# Editing a minibinder against a PIN domain-containing protein

The target is a PIN domain-containing protein from Actinomycetota.

Target sequence: MKPARRRVVLDTNVYISAYGLGGKPAALMRAAILSEYTLITSPAILTEVADKLYEVLGFDDEHVRDVIRQIARVAEVVRPTDRVHILADDADNRVLECAVAGEADLIVSGDKHLLDLGAYESVRVARVAELLGEMRL

Starting binder: DEIMEEAVKIIKEFADKKLFKNYTLEDIIEALKKANNSGDISEAKEIAEKIAEDFEDDEKFLELFIALMILLRRVRNKKNFEKVIKLLQ

Here is the predicted structure of the unmutated complex.
């Protein structure tokens, strides 16, 4: 019997780095596509990703559409029922509640506030490189 | 342009075929009006979460979700807003 795959929530900025810069964040996204881990997301994260694809990366409607389709088809989409309000940035709070609702093992982020938090309930916070190393990718 | 008009067409198809679940065309129009008027997208976010409830049932709901996201962006421009609302009504 195989051990269960890790359940992972990606912070919005990890998605933006994957699609805008490539590198280790893109490798992590490819690993999700290959089912090396279970990607967990939510409608709130998808909307924040879409907004940042437009605003930060300057993607047009067609490109944003293609990215959101890819994420939503790969990921398990959960709908948190309890709002979290422990961080100043609401986007970070949406990541925390997604992780709890999806029974995630970890959140992957480069964001100082999430990394400084370290963990929330049973969910650990890790960097992109840390997860790739743990999966030996 | 073509992508904005396609997004409107998707929403109208849902209305015409009575595919909406726990939200209505009027709810979507009101959410777009609030986004244009004040930048408040809280109602649109609630609708988006209801749409996502049905992603596993039918891929059309993912397309509806995306259509809403595109229109929320487009209605930030006043001329686009007026065109979108006219086409939806």
């Amino acid at each position: 019997m195989k051990p269960a795959r890790r359940r992972v929530v990606l912070d919005t900025n990890v998605y933006i780095s994957a699609y805008g810069l490539g590198g280790k964040p893109a490798a992590l996204m490819r690993a999700a596509i290959l089912s090396e881990y279970t990607l967990i997301t939510s409608p709130a994260i998808l909307t924040e990703v879409a907004d940042k694809l437009y605003e930060v990366l300057g993607f047009d409607d067609e490109h944003v559409r293609d990215v959101i389709r890819q994420i939503a088809r790969v990921a398990e989409v959960v709908r948190p029922t309890d709002r979290v309000h422990i961080l100043a940035d609401d986007a970070d709070n949406r990541v925390l509640e997604c992780a709890v609702a999806g029974e995630a093992d970890l959140i992957v982020s480069g964001d100082k506030h999430l990394l400084d938090l370290g963990a929330y309930e049973s969910v650990r916070v890790a960097r992109v490189a840390e997860l790739l190393g743990e999966m030996r990718l | 342009d073509e992508i904005m008009e396609e997004a409107v067409k998707i929403i109208k198809e849902f209305a015409d075929k009575k595919l909406f679940k726990n939200y209505t065309l009027e709810d979507i129009i009101e959410a777009l009006k609030k986004a244009n008027n004040s930048g408040d997208i809280s109602e649109a976010k609630e609708i988006a979460e209801k749409i996502a409830e049905d992603f596993e049932d039918d891929e059309k709901f993912l397309e509806l979700f995306i259509a809403l996201m595109i229109l929320l962006r487009r209605v930030r421009n006043k001329k686009n807003f007026e065109k979108v609302i006219k086409l939806l009504q």

Every structure here is modelled, and every gain, loss or tie is a computed estimate rather than a measurement.

## 1. L62Y, I66W, I70W and R74S

All four edits fall in binder helix 4. Leu62 rests on the target's Arg69 and Ala72, Ile66 on its Arg65, Ile68 and Arg69, and Ile70 on its Asp61, with which binder Arg74 forms a salt bridge.

This mutant is predicted to bind far less avidly than the starting design, which remains the reference. The model cannot place it on the target with confidence, so no new contacts can be read. Three large aromatics on one helix face may crowd the interface, but no single edit can be blamed.

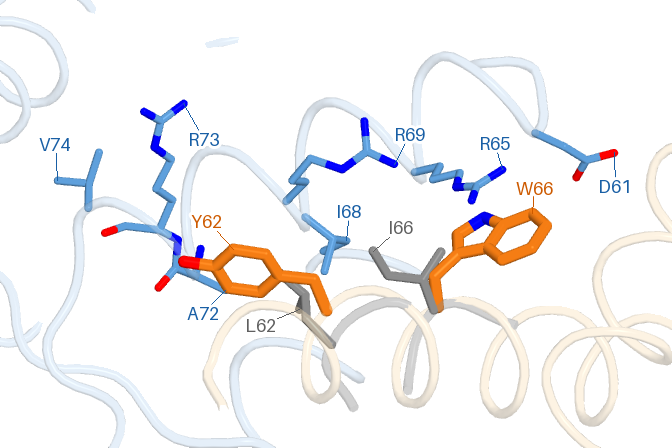
L62Y and I66W near target Arg65, Ile68, Arg69 and Ala72, with old side chains gray, new ones orange and target residues blue. Here and below, any dashes link polar atoms that lie close in one sampled model; the description keeps to bonds found in a majority of the models.

## 2. E49Y

Glu49, in binder helix 3, lies against target Pro43 and pairs with target Arg83.

E49Y yields a binder expected to grip less firmly than the reference, and it is dropped. The tyrosine covers target Pro43 and Ala44 without the salt bridge, while binder Met69 shifts from target Thr47 to Ile68. That shift suggests the bulky ring disturbs how the binder sits.

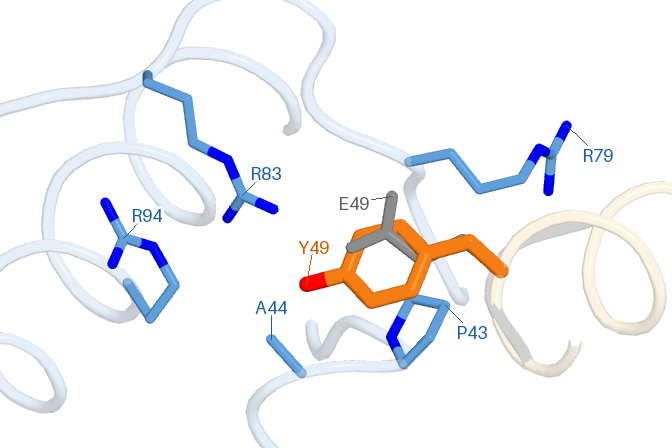
E49Y beside target Pro43, Ala44 and Arg83.

## 3. E53D and R73V

Glu53, in binder helix 3, leans on target Arg79 and forms a salt bridge with it. Binder Arg73, in helix 4, lies against target Tyr54.

The pair is expected to weaken the complex greatly, so the reference stands. Asp53 and Val73 keep the same partners. New salt bridges appear elsewhere, but binder Phe65 leaves target Ile68 and binder Ile70 leaves target Asp61. The shorter side chains may pull helix 4 out of position, though the contacts hardly explain so large a loss.

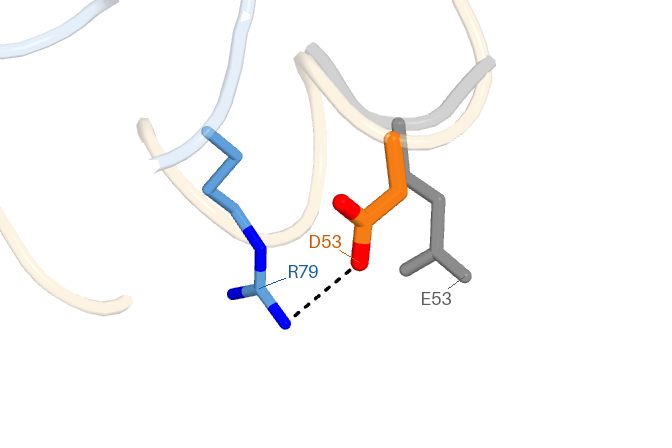
E53D next to target Arg79.

## 4. E56D

Glu56 sits in the binder loop between helices 3 and 4 and has no lasting contact with the target.

The E56D variant is predicted to bind better and becomes the reference. Asp56 also stays clear of the target, and binder Leu62 loses its contact with target Arg69. The contacts do not explain the gain; an effect on the loop's shape is one possibility.

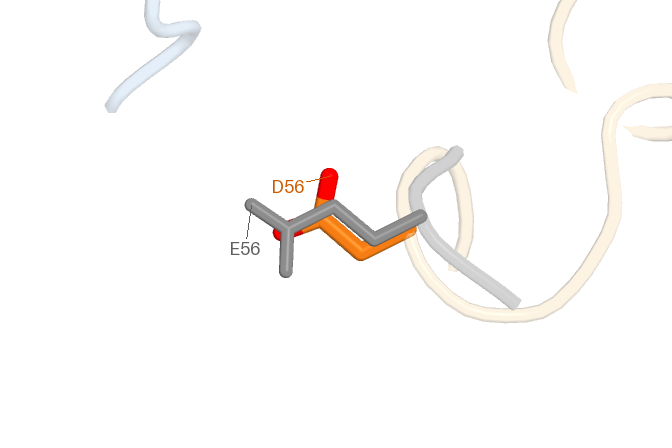
E56D, with no target residue near enough to draw.

## 5. I41K and F65L

Ile41, in a binder loop, only grazes target Asp51. Phe65, in binder helix 4, sits against target Leu46 and Ile68.

Following these edits, the modelled complex is more stable, and both are carried forward. Lys41 forms salt bridges with target Asp51 and Glu55, and binder Lys45 now pairs with target Glu48 and Asp51. Leu65 touches its surroundings only lightly, and some contacts around target Val77 and Arg79 fade. Bringing positive charge to an acidic patch plausibly helps, although the smaller leucine could also let the binder settle differently.

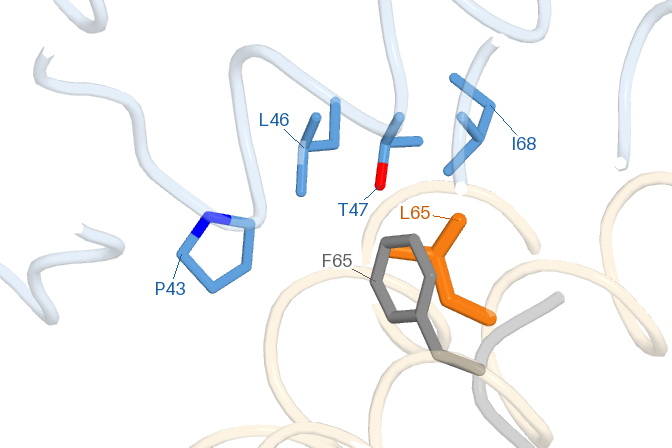
F65L among target Pro43, Leu46, Thr47 and Ile68.

## 6. I66W and R76N

Binder Ile66 rests on target Arg65 and Ile68. Arg76, in the binder loop after helix 4, pairs with target Glu55.

With I66W and R76N, the binder is predicted to grip far worse, and neither is kept. Trp66 touches only target Arg65, Asn76 has no steady partner, and binder Lys41 loses its bridge to target Asp51. Both mutants containing Trp66 fare badly, which suggests that the site lacks room for it, though it is never tested alone.

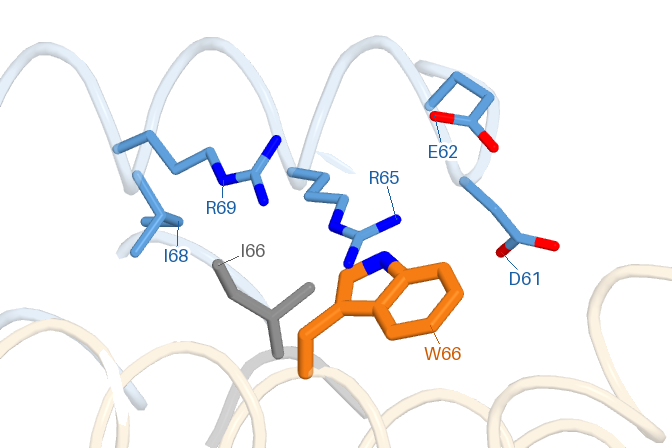
I66W near target Arg65, Ile68 and Arg69.

## 7. I3R, E53H, F61M and L62T

Ile3, in binder helix 1, touches target Asp61 and Glu62, while binder Glu53 now has no steady partner. In helix 4, Phe61 lies on the target's Pro43 and Val77, and Leu62 on its Ala72.

The binder with these four edits is expected to bind more avidly, and it becomes the reference. Arg3 pairs with target Glu62, despite the like charge of target Arg65 nearby. His53 fits against the target's Pro43 and Arg79 and hydrogen-bonds to its Pro80 backbone. Met61 adds target Leu46, and Thr62 adds target Ile68 and Arg69. Smaller or more flexible side chains may seat helix 4 more closely, but the credit belongs to the group.

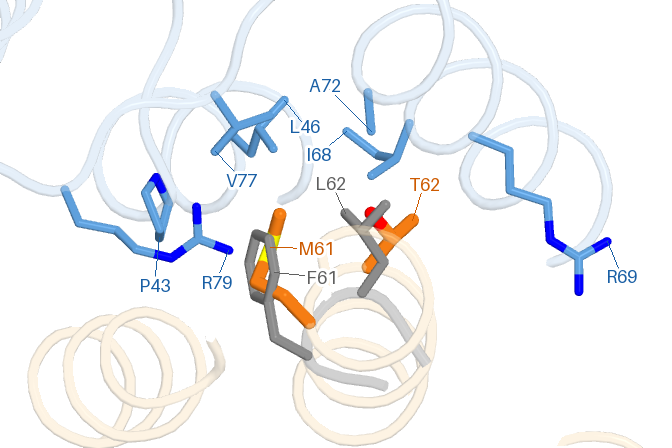
F61M and L62T against target Pro43, Leu46, Ile68, Arg69, Ala72 and Val77.

## 8. A52F and H53W

In binder helix 3, Ala52 brushes target Pro43. His53 contacts the target's Pro43, Arg79 and Pro80 backbone.

These edits yield a binder predicted to grip far less firmly, so the reference is unchanged. Phe52 lies on target Pro43, with a backbone hydrogen bond to target Arg79. Trp53 touches target Arg79 and Thr81 but loses the bond to Pro80, and binder Glu49 leaves target Thr47. Two adjacent large rings probably overfill this corner.

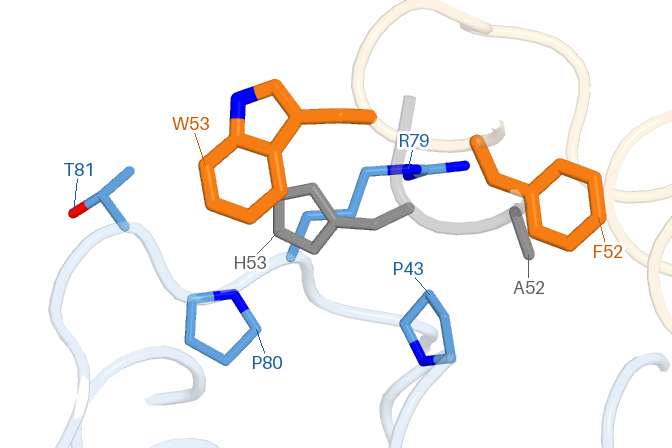
A52F and H53W beside target Pro43, Arg79, Pro80 and Thr81.

## 9. K45Q and D58L

Lys45, in binder helix 3, touches target Thr47 and pairs with target Glu48 and Asp51. Asp58, in binder helix 4, rests on target Val77 and pairs with target Arg79.

The edits are expected to weaken the complex and are set aside. Gln45 keeps the same neighbours, with a hydrogen bond to target Glu48 in place of the salt bridges. Leu58 touches target Ala72 and Val77 but cannot pair with Arg79, and binder Met61 leaves target Leu46 and Val77. Either lost charge could matter, and this mutant cannot separate them.

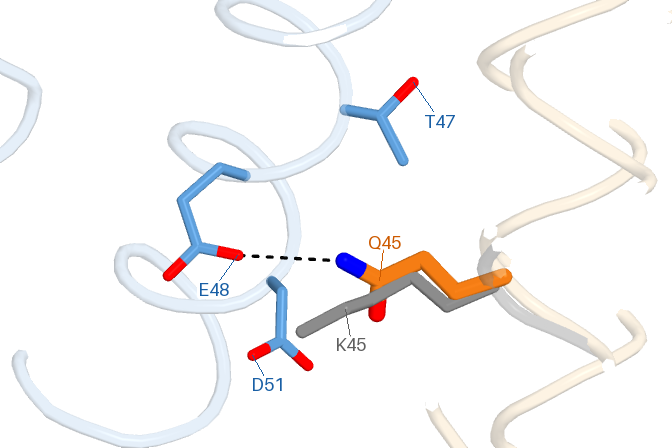
K45Q facing target Thr47, Glu48 and Asp51.

## 10. R73H

In the reference, binder Arg73 lies on target Tyr54 and also pairs with target Asp61.

The R73H variant is predicted to bind about as well, and the reference keeps its arginine. His73 holds the tyrosine contact without the salt bridge. That bridge seems dispensable, perhaps because binder Arg74 also serves target Asp61.

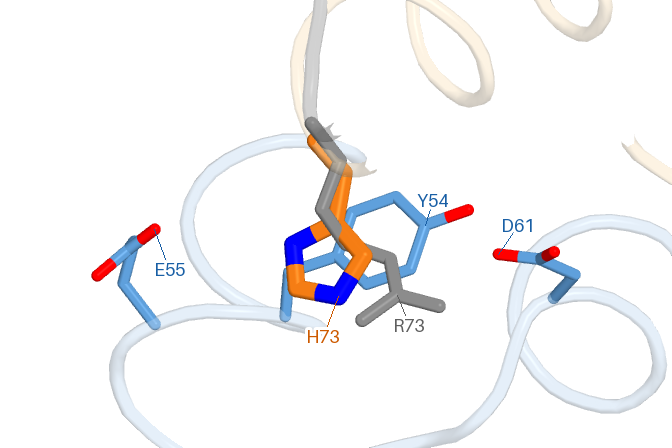
R73H near target Tyr54, Glu55 and Asp61.

## 11. K45I and R74K

Binder Lys45 pairs with target Glu48 and Asp51, and binder Arg74 with target Asp61.

Following K45I and R74K, the computed complex is about equally stable, and neither is adopted. Lys74 preserves the bridge, as its matching charge allows. Ile45 merely rests against target Asp51, suggesting that the salt bridges from position 45 add little.

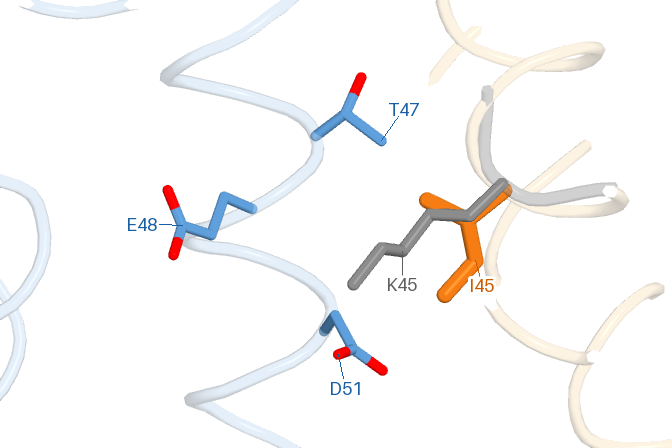
K45I facing target Thr47, Glu48 and Asp51.

## 12. D58L

This edit from mutant 9 now appears alone, replacing the binder aspartate that touches target Val77 and pairs with target Arg79.

With D58L, the binder is predicted to grip worse, so Asp58 stays. Leu58 keeps the valine contact but loses the bridge, and binder His53 and Met61 both leave target Pro43. The acid probably anchors this end of helix 4, and its removal could by itself account for mutant 9.

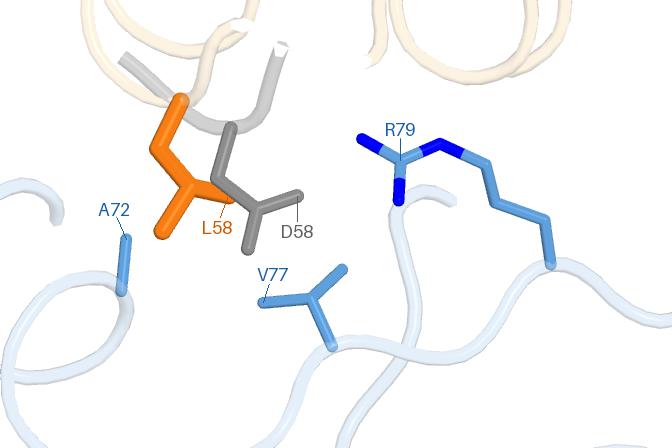
D58L near target Ala72, Val77 and Arg79.

## 13. E49Q

Binder Glu49 now touches target Ala44 and Thr47 and pairs with target Arg83.

The binder with E49Q is expected to bind about as avidly as the reference, which is retained. Gln49 keeps the packing without the bridge, and binder Glu6 picks up target Arg65. The tyrosine's poorer showing in mutant 2, on an earlier design, therefore looks more like a matter of bulk than of lost charge.

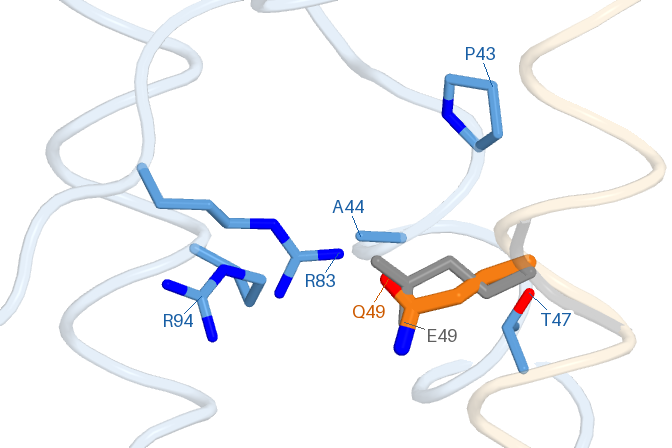
E49Q near target Ala44, Thr47 and Arg83.

## 14. R3I, T62F, R73K and R76K

Binder Arg3 pairs with target Glu62, and binder Thr62 touches target Ile68, Arg69 and Ala72. The binder's Arg73 contacts target Tyr54 and Asp61, while its Arg76 skims target Glu55.

Together, the edits yield a binder predicted to grip about as firmly, and none is carried forward. Ile3 loses the bridge, Lys73 keeps only target Tyr54, and Lys76 has no steady partner. Phe62 lies across target Arg69, Ala72 and Arg73, the last now paired with binder Glu59. Position 62 can apparently take a ring and Arg3 seems optional, although gains and losses could be cancelling.

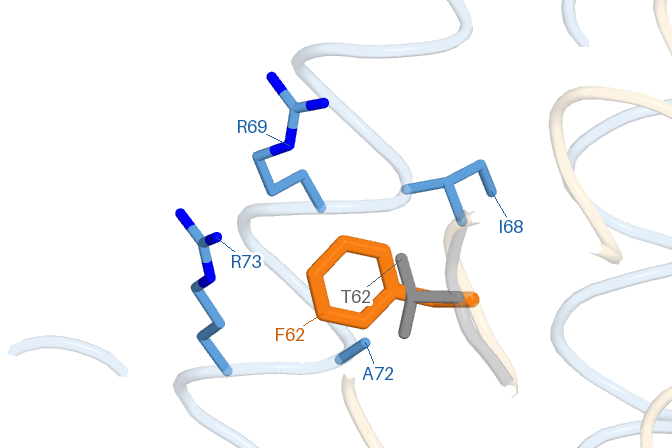
T62F against target Ile68, Arg69, Ala72 and Arg73.

## 15. K45V

Here binder Lys45 is changed alone, at its site beside target Thr47, Glu48 and Asp51.

K45V is expected to leave the stability of the complex essentially unchanged, and the reference stands. Val45 makes only faint contact, and binder Met69 leaves target Thr47. The lysine's bridges may be cheap to lose because binder Lys41 addresses the same acidic patch.

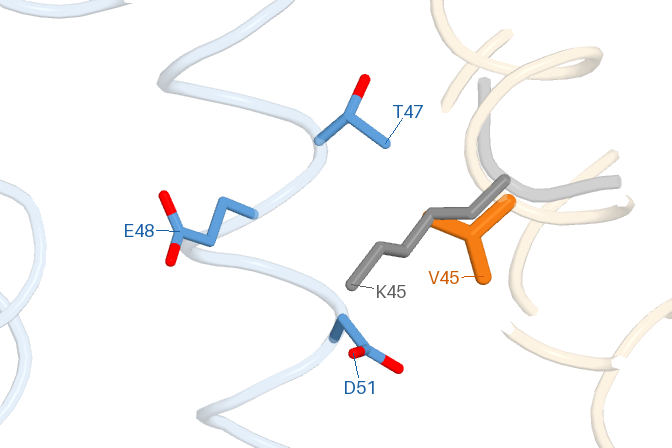
K45V facing target Thr47, Glu48 and Asp51.

## 16. E49Q and M69A

Binder Glu49 touches target Ala44 and Thr47 and pairs with target Arg83. Met69, in binder helix 4, stretches across target Thr47, Ala50 and Asp51.

This variant is predicted to bind about as well and does not replace the reference. Gln49 behaves as before, Ala69 just brushes target Ala50 and Tyr54, and binder Leu65 leaves target Thr47. Since E49Q alone is neutral, the methionine seems to contribute less than its contacts suggest.

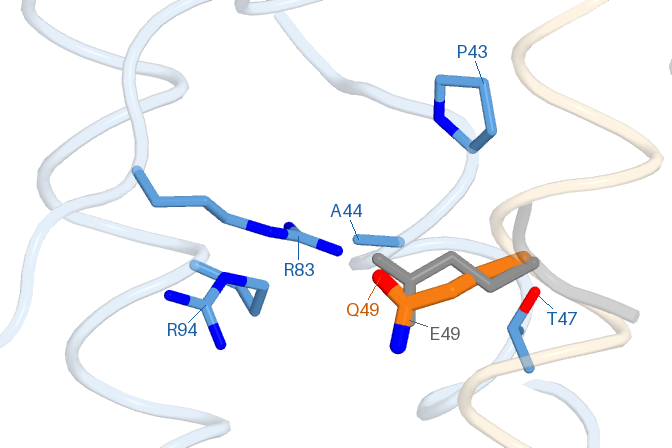
E49Q near target Pro43, Ala44, Thr47 and Arg83.

## 17. K45N

This edit puts a short, neutral amide in place of the binder lysine that pairs with target Glu48 and Asp51.

Following K45N, the modelled complex is about equally stable, so the reference is kept. Asn45 makes only a hydrogen bond to target Asp51. As with isoleucine and valine, the result suggests that this position needs neither charge nor length.

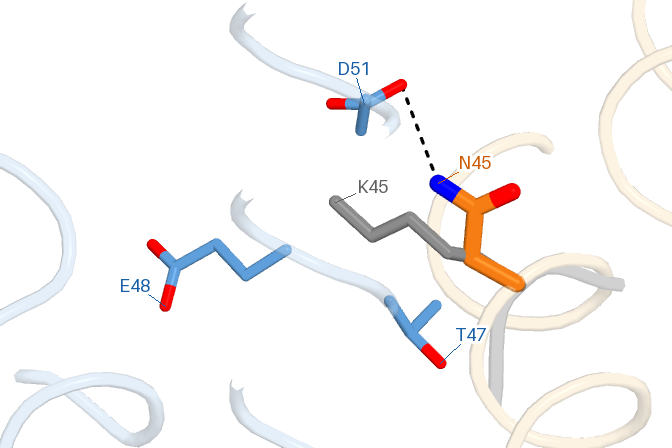
K45N facing target Thr47, Glu48 and Asp51.

## The overall best design

The best design is mutant 7, which carries I3R, I41K, E53H, E56D, F61M, L62T and F65L. It is predicted to bind far better than the starting design, and its interface is modelled with confidence.

Final binder: DERMEEAVKIIKEFADKKLFKNYTLEDIIEALKKANNSGDKSEAKEIAEKIAHDFDDDEKMTELLIALMILLRRVRNKKNFEKVIKLLQ

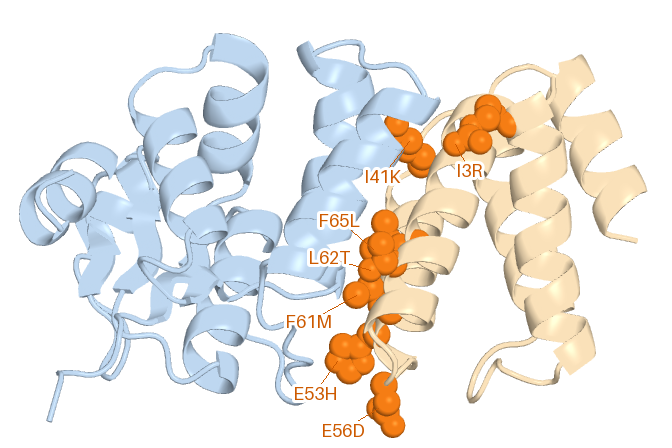
The whole final complex, with the target pale blue, the binder pale orange and the side chains that differ from the start as orange spheres.

## What this target wants

The predictions favor a binder whose helix 4 lays medium-sized side chains, Met61, Thr62, Leu65 and Ile66, over the target's Pro43, Leu46, Ile68, Ala72 and Val77. Beside this surface, the clearest single preference is for an acid at binder position 58, facing target Arg79.

The improved designs also have lysine at binder position 41, facing target Asp51 and Glu55, and histidine at 53, reaching the target's Pro80 backbone, though both arrive with other edits. Aspartate at binder position 56 is favored without touching the target.

Many other contacts look negotiable. On the binder, position 45 accepts isoleucine, valine or asparagine, 49 glutamine, 69 alanine, 73 histidine or lysine, and 74 lysine. A salt bridge in a model is thus not always an important one.

The predictions disfavor leucine at binder position 58 and tyrosine at 49. They also argue against combinations that put large aromatics at 52 and 53 or tryptophan at 66, and against E53D together with R73V. Added bulk generally fares poorly, with phenylalanine at binder position 62 the apparent exception.